The target was the LpdD-like chaperone-like domain-containing protein from Bifidobacterium.

Target sequence: MEDMMEFGKEECGVQVRALLERQGADVLVQLVGGDVPHYGVIVTVDRAGEARSIALPSRPGHVHQETAIAEPFALRLHAALLPPGTRSDTKPDAKLGVKSGVNEKSKEGEKGVTASPLASGNVMVASGVHVNAITPKQMRAVFRMCERLGERAADWLERHPVDALEEVFASSSDTGSERIGRE

Starting minibinder sequence: MVDSAEVSRALMRAIERGLDQLLRPDKPPAAVELSSVKIEYPSADEVEIAVRLEAELDGERRSVDVPARVTRA

Folding the sequences together gives this model.
């Protein structure tokens, strides 16, 4: 199973590449393209689906476009790392009456909505797609390309799942003793 | 959870609406800037998007603000 993949697309004279690397169950993607490759933003989505971003600004306006590209991309990859049947790429067919589990004591039907399952790994997207003096046509093309590359990357991840590794932590002491340790 | 494809499409639609409002039919700007993007998650089933587009037309800077919202039914 490959741990590195590259997806590319070119439209309206602008090229974008998604360089995907796996580390265990975690996924890193670099979105590279445009006239001046760089890193303008890092977006992370943890296993629970919480998105965070860190701006690396050279100029304020450019960071916003890179964030707008990277965050939906990262969220799509997170969704691809969820267990099968919990992905929301399409509405599940409720024909089997999952909601009609009429015994209100059963908890099975409620898990998929309120207690979201964890993705198999964390997602990190570093984005640096910059086009000098981007035109409206180029802007539309960049967003369209990134959506298509995200679909391809997510599809690849869904077809090549990796089980989440179990993290083992040292046993923790209760607060009954001096719990505050060194940072 | 809100579908990421729906978020992406909502963001793209907001950008398209902003470009349509910002561009003049007979003299489109040579360059545009996405000067502000907010993507917020008020709940697991709701995403709020706000974008600001700017362009320079005949030496004058113009901007539009476009909101969007995605709610999972």
């Amino acid at each position: 199973m490959e741990d590195m993949m590259e997806f590319g697309k070119e439209e309206c004279g602008v090229q974008v590449r998604a360089l995907l690397e796996r580390q265990g169950a975690d996924v890193l993607v670099q979105l590279v393209g445009g006239d001046v490759p760089h890193y303008g933003v890092i977006v992370t989505v943890d296993r629970a689906g919480e998105a965070r971003s860190i701006a690396l600004p050279s100029r304020p306006g450019h960071v916003h476009q890179e964030t707008a590209i990277a965050e939906p991309f990262a969220l799509r990859l997170h969704a691809a790392l969820l267990p099968p049947g919990t992905r929301s790429d399409t509405k599940p067919d409720a024909k089997l009456g999952v909601k009609s589990g009429v015994n209100e004591k059963s908890k099975e039907g409620e898990k998929g909505v309120t207690a979201s399952p964890l993705a198999s790994g964390n997602v990190m997207v570093a984005s640096g797609v910059h086009v000098n003096a981007i035109t409206p046509k180029q802007m539309r093309a960049v967003f369209r390309m990134c959506e298509r590359l995200g679909e391809r990357a997510a599809d690849w991840l869904e077809r090549h799942p990796v089980d989440a590794l179990e993290e083992v932590f040292a046993s923790s002491s209760d607060t009954g003793s001096e719990r505050i340790g060194r940072e | 959870m809100v579908d990421s494809a729906e978020v992406s499409r909502a963001l793209m639609r907001a950008i398209e609406r902003g470009l349509d409002q910002l561009l003049r039919p007979d003299k489109p700007p040579a360059a545009v800037e996405l000067s502000s993007v907010k993507i917020e998650y008020p709940s697991a089933d709701e995403v709020e998007i706000a974008v600001r587009l700017e362009a320079e037309l005949d030496g004058e800077r113009r901007s539009v603000d476009v909101p969007a919202r995605v709610t999972r039914a």

All structures, and all gains or losses in binding, were computed rather than measured.

The first mutant combined p.Met1Tyr and p.Leu19Lys. The binder's Met1 had no steady contact with the target, while Leu19, in the first helix, lay against target Pro136 and Arg140. Predicted affinity was much lower, and the mutant could not be placed reliably on the target. A lysine would bring positive charge next to Arg140 and cover the proline poorly, making it the likelier culprit, although the substitutions were not separated.

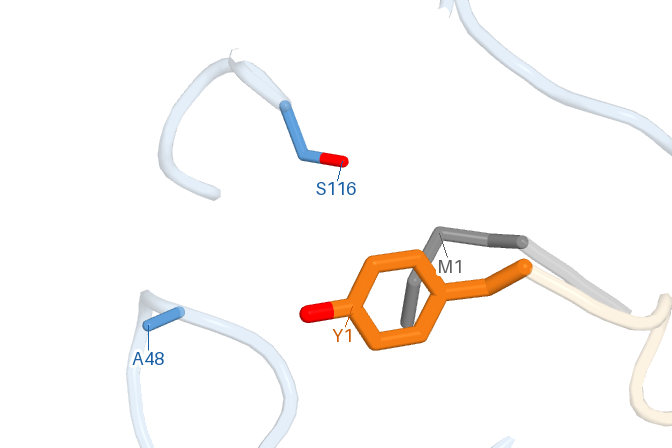
The p.Met1Tyr site, overlaid on the parent's pose near target Ala48 and Ser116, with the old side chain gray, the new one orange and target residues blue. Throughout, dashed lines are the polar contacts of just the one model drawn; a bond that most other predictions lack is treated as absent in the text.

The substitution p.Leu11Thr changed a helix residue that rested on target Ala68. Predicted binding was reduced. Threonine only grazed Ala68, and although binder Val32 gained contact with target Ile134, binder Ile39 and Tyr41 lost their packing against target Glu71 and Leu75. A polar hydroxyl probably suited this nonpolar spot poorly.

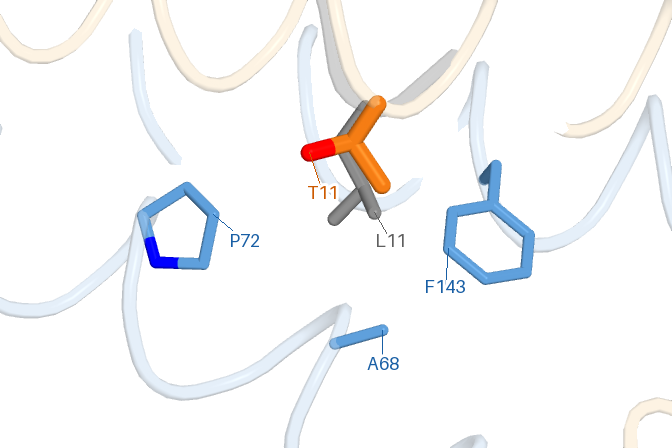
The p.Leu11Thr site with target Ala68, Pro72 and Phe143.

Next, p.Leu19Ile was paired with p.Tyr41Arg. Leu19 had spanned target Pro136 and Arg140, and the loop residue Tyr41 had hydrogen-bonded to target Glu71 while leaning on Leu75. The pair had lower predicted affinity. Isoleucine kept Pro136 but not Arg140, and arginine made no bond to Glu71 and only brushed Leu75. Binder Glu16 and Ile39 also lost their packing against target Arg140 and Glu71. Both ends of the interface seemed to loosen, so either substitution could have contributed.

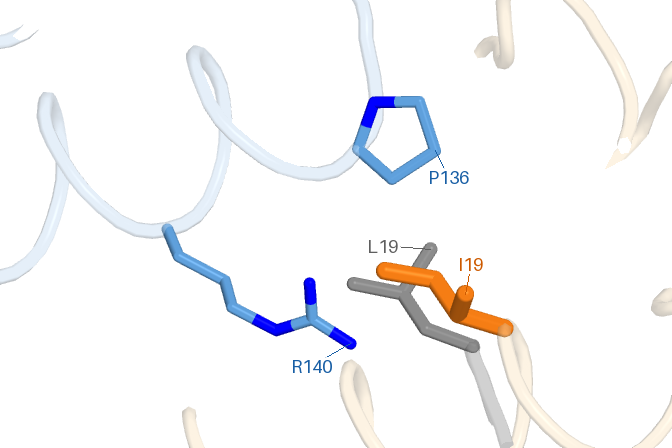
The p.Leu19Ile site with target Pro136 and Arg140.

With p.Ala31Leu, a larger side chain replaced a loop alanine that touched target Ala133. Predicted binding was reduced, and no dependable pose emerged. The neighboring binder residue, Val32, formed a backbone hydrogen bond with target Ile134, so the chains ran close together here and extra bulk may have been awkward.

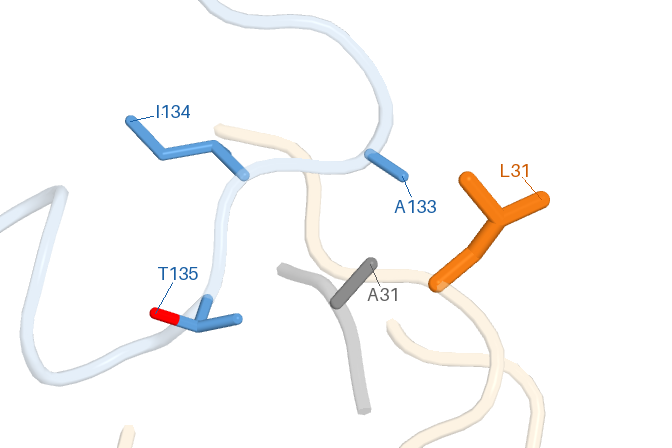
The p.Ala31Leu site with target Ala133, Ile134 and Thr135.

The single substitution p.Leu19Glu put an acid in place of the leucine covering target Pro136 and Arg140. Predicted affinity was far lower, and the binding mode was uncertain. Glutamate might have paired with Arg140, but binder Glu16 and Asp20 already did so. With lysine also having fared badly, position 19 appeared to need a fitting nonpolar surface rather than either charge.

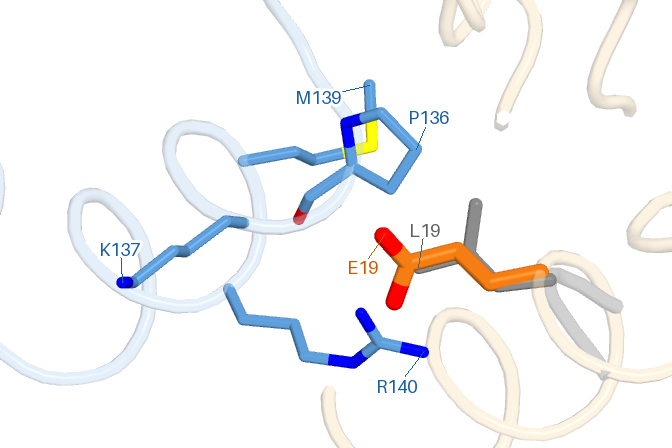
The p.Leu19Glu site, overlaid on the parent's pose, with target Pro136, Lys137, Met139 and Arg140.

One mutant carried p.Ala31Ser, p.Leu34Glu, p.Ser35Tyr and p.Ile39Leu. In the parent, Ala31 touched target Ala133, and along the first strand Leu34 contacted target Gln65 and Phe143, Ser35 made a backbone hydrogen bond to target His64, and Ile39 met target Glu71. Predicted binding was greatly reduced, with no trustworthy model of the complex. Burying a charge against Phe143 was a plausible cost, but no one substitution could be blamed.

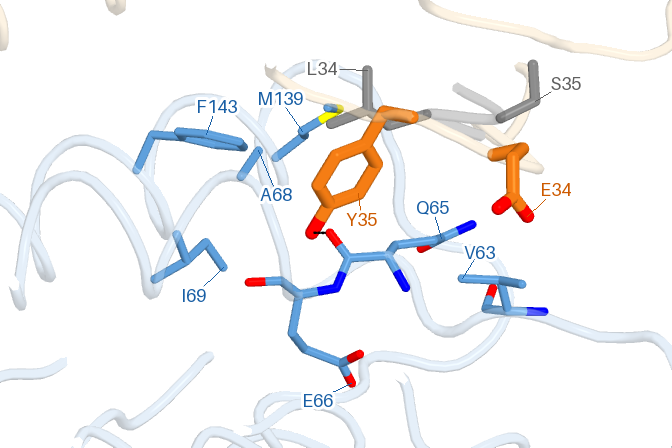
The p.Ser35Tyr and p.Leu34Glu sites with target residues including Gln65, Ala68, Met139 and Phe143.

Then p.Glu6Phe was combined with p.Ala31Leu, changing a helix residue without steady target contact and the alanine beside target Ala133. This gave lower predicted affinity. Phe6 stayed off the target and Leu31 still touched Ala133, while binder Tyr41 lost its packing against target Leu75. Leucine could evidently be accommodated in a model, but the result agreed with its cost when tried alone.

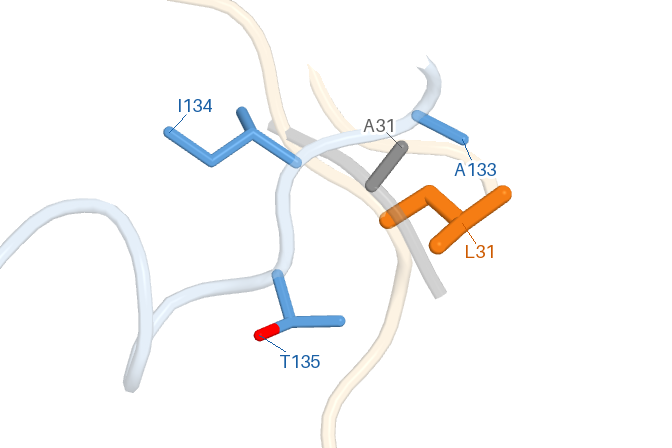
The p.Ala31Leu site in the double mutant, with target Ala133, Ile134 and Thr135.

The substitution p.Ile39Val trimmed one carbon from the strand residue lying against target Glu71. Predicted binding was reduced. Valine made no steady target contact, and binder Ser4 lost its contact with target Arg76, though binder Leu19 gained one with target Met139. Isoleucine's extra reach was probably needed to meet the nonpolar stem of the glutamate.

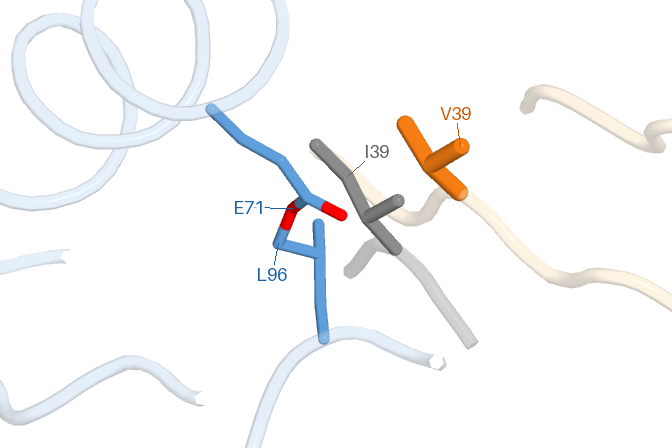
The p.Ile39Val site with target Glu71 and Leu96.

In the mutant with p.Glu16Arg and p.Leu34Phe, the replaced glutamate had both lain along target Arg140 and formed a salt bridge with it, and the leucine had contacted target Gln65 and Phe143. Predicted affinity was much lower, and the binder's position was unresolved. Charge reversal would turn attraction to Arg140 into repulsion, and a rigid ring at position 34 might have crowded Phe143. Either or both could account for the loss.

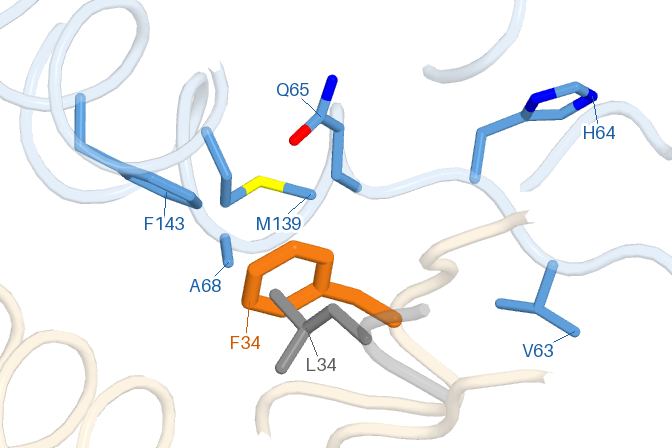
The p.Leu34Phe site with target residues including Gln65, Ala68, Met139 and Phe143.

On its own, p.Glu16Phe exchanged that partner of target Arg140 for an aromatic residue. Predicted binding was sharply reduced, again without a reliable pose. Aromatic rings can stack on arginine, but this one apparently could not replace the salt bridge. Removing the acid seemed costly even without introducing a repelling charge.

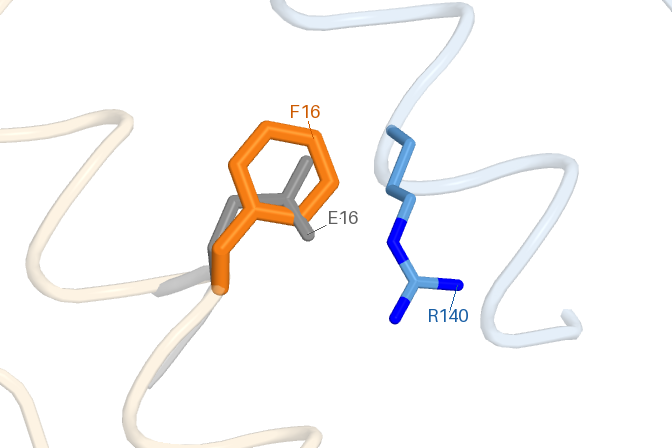
The p.Glu16Phe site, overlaid on the parent's pose, with target Arg140.

Near the start of the binder's first helix, p.Ser4Gly removed a side chain that pressed against target Leu75 and Arg76. Predicted affinity was much higher, and this mutant became the parent. Gly4 made only light contact with target Pro72, Leu75 and Arg76, while binder Val7 gained packing against Pro72. Even serine may have acted as a spacer, and its removal probably let the helix settle more snugly.

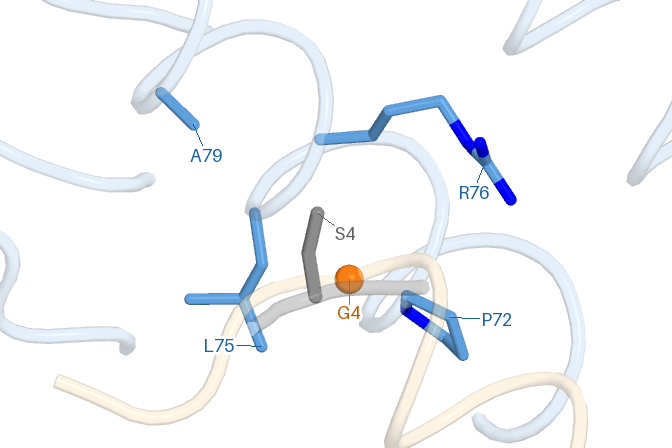
The p.Ser4Gly site with target Pro72, Leu75, Arg76 and Ala79.

To this parent were added p.Asp3Glu, p.Leu19Val, p.Glu33Asn and p.Tyr41Phe. Asp3 had no steady target contact, Leu19 covered target Pro136 and Arg140, Glu33 touched target Gly61, and Tyr41 lay against target Glu71 and Leu75, hydrogen-bonding to the former. Predicted binding was greatly reduced, and no convincing complex was obtained. Valine has less reach than leucine, and phenylalanine lacks the hydroxyl for bonding to Glu71. Both were plausible costs, though neither was isolated.

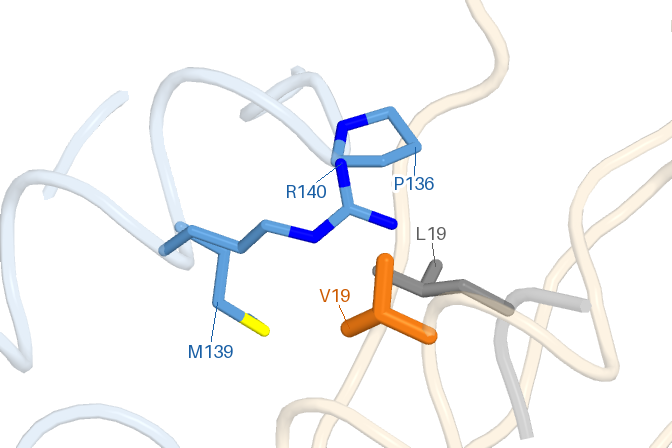
The p.Leu19Val site with target Pro136, Met139 and Arg140.

The substitutions p.Ala5Val and p.Arg72Leu altered binder residues that only skimmed target Arg76 and Ser88, respectively. Predicted binding was essentially unchanged, and the parent was kept. Val5 now rested on Arg76, Leu72 had no steady contact, and binder Val2 and Ser8 gained contacts with target Leu75 and Pro72. These additions at the rim were apparently worth little, or were offset elsewhere.

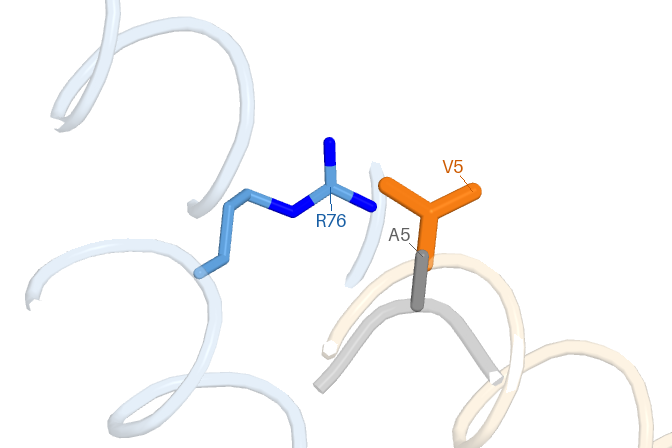
The p.Ala5Val site with target Arg76.

Another pair, p.Glu16Ala and p.Tyr41Gln, replaced the salt-bridge partner of target Arg140 and the ring that contacted target Glu71 and Leu75. The outcome was a far lower predicted affinity, with the pose left in doubt. Alanine cannot pair with arginine, and glutamine, though able to hydrogen-bond, offers Leu75 no aromatic face. The result fitted earlier losses at both positions without showing which mattered more.

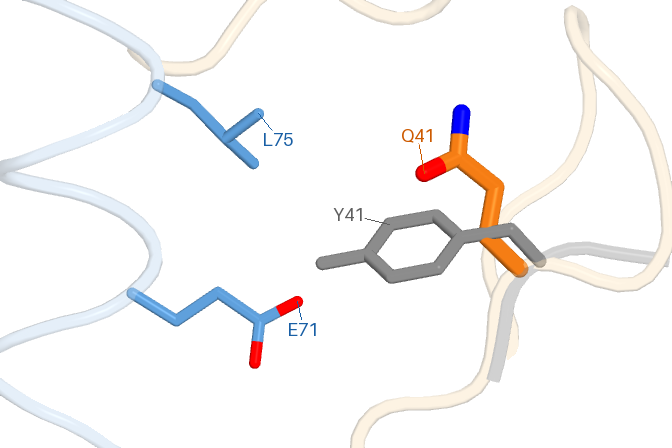
The p.Tyr41Gln site with target Glu71 and Leu75.

The mutant carrying p.Met1Ser and p.Ala68Val changed the binder's first residue, which grazed target Gly49, and the binder's own Ala68, in the third strand and without steady target contact. Predicted binding was improved, and both substitutions joined Gly4 in the new parent. Neither new residue touched the target steadily, so the contacts did not explain the gain. Valine's preference for strands may have steadied the fold, but that was not tested separately.

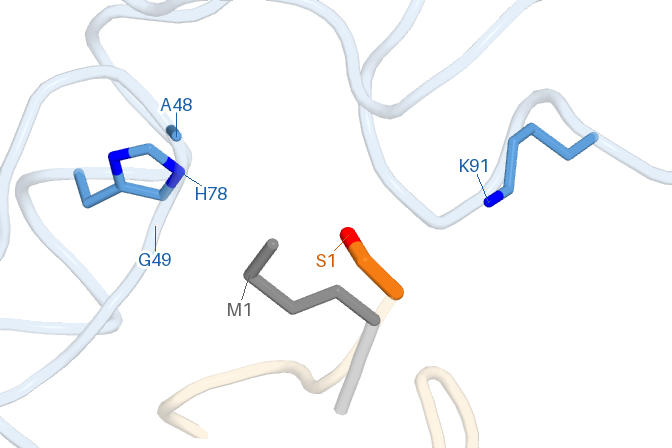
The p.Met1Ser site with target Ala48, Gly49, His78 and Lys91.

Next came p.Ala5Arg, p.Val32Asp, p.Ser35Glu and p.Tyr41Phe. Ala5 had brushed target Arg76, and Val32 had contacted target Pro136 and Met139 while bonding through its backbone to Ile134. Ser35 had a backbone hydrogen bond to target His64, and Tyr41 engaged target Glu71 and Leu75. Predicted affinity was much lower, and the binder had no well-defined position. Aspartate would put charge in a nonpolar patch, arginine would approach another arginine, and phenylalanine would lose the bond to Glu71, leaving several possible causes.

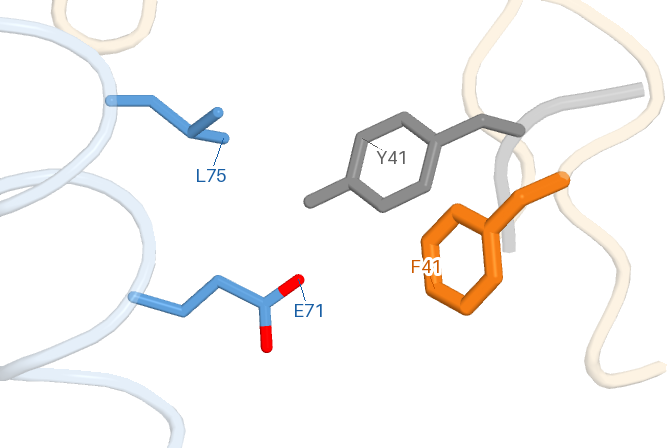
The p.Tyr41Phe site, overlaid on the parent's pose, with target Glu71 and Leu75.

The substitutions p.Glu6Asp, p.Leu11Val, p.Arg17Gln and p.Leu34Met were made together. Glu6 and Arg17 had no steady target contacts, Leu11 touched target Ala68 and Pro72, and Leu34 touched target Gln65 and Phe143. Predicted affinity was higher, and all four were carried forward. Asp6 and Gln17 remained off the target, Val11 now contacted Phe143 instead, and Met34 added target Met139 to the leucine's contacts. Binder Val37 lost a backbone hydrogen bond to target His64, and binder Leu53 lost contact with Met139.

Flexible methionine may have fitted the nonpolar patch better. Valine resembles threonine in shape but lacks its hydroxyl, suggesting that polarity rather than size had been the earlier problem at position 11. No single substitution could be given the credit.

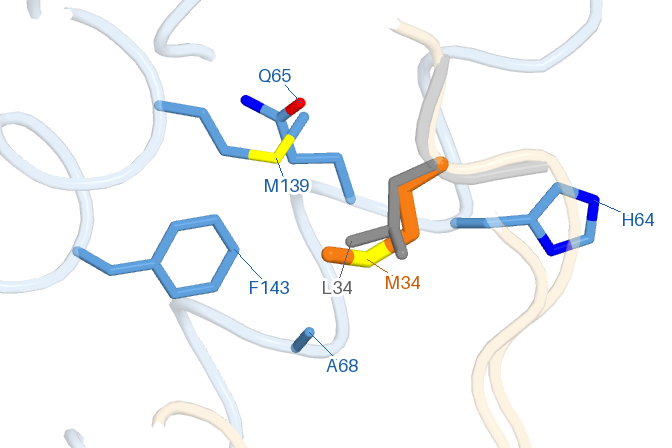
The p.Leu34Met site with target His64, Gln65, Ala68, Met139 and Phe143.

This mutant was the best design overall, with a confidently modelled interface and much higher predicted affinity than the start. It carried p.Met1Ser, p.Ser4Gly, p.Glu6Asp, p.Leu11Val, p.Arg17Gln, p.Leu34Met and p.Ala68Val.

Final sequence: SVDGADVSRAVMRAIEQGLDQLLRPDKPPAAVEMSSVKIEYPSADEVEIAVRLEAELDGERRSVDVPVRVTRA

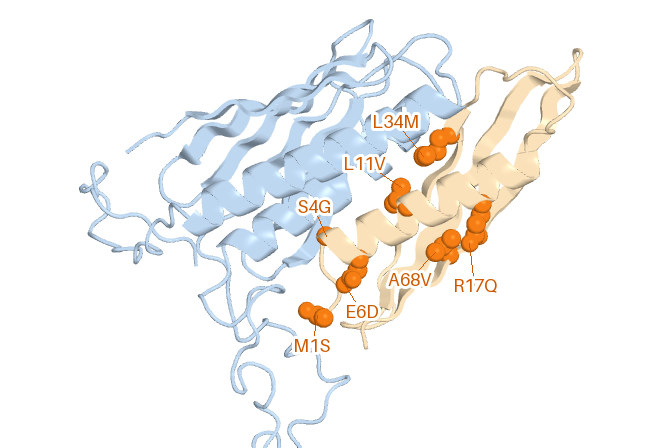
The whole final complex, with the target pale blue, the binder pale orange and side chains that differ from the start as orange spheres.

The predictions favored a binder that covered target Pro136, Met139 and Phe143 with nonpolar side chains, supplied by Val11, Met12, Ile15, Leu19, Leu23, Val32 and Met34. Beside that patch, they favored an acid at binder position 16 to pair with target Arg140, and leucine at 19 over the other residues tried. Binder Val32 and Ser35 made backbone-mediated hydrogen bonds to target Ile134 and His64, with Val37 resting on target His64 and Ala68. At the other end, the models preferred Ile39 and Tyr41 against target Glu71 and Leu75, and glycine at binder position 4, which accompanied Val7's contact with target Pro72.

The predictions argued against losing the acid at binder position 16, placing charge at 19 or a hydroxyl at 11, enlarging Ala31 to leucine, and shortening Ile39. Less certainly, because these were only tried in combinations, they also disfavored acids at 32 and 34 and any of the tested replacements for Tyr41.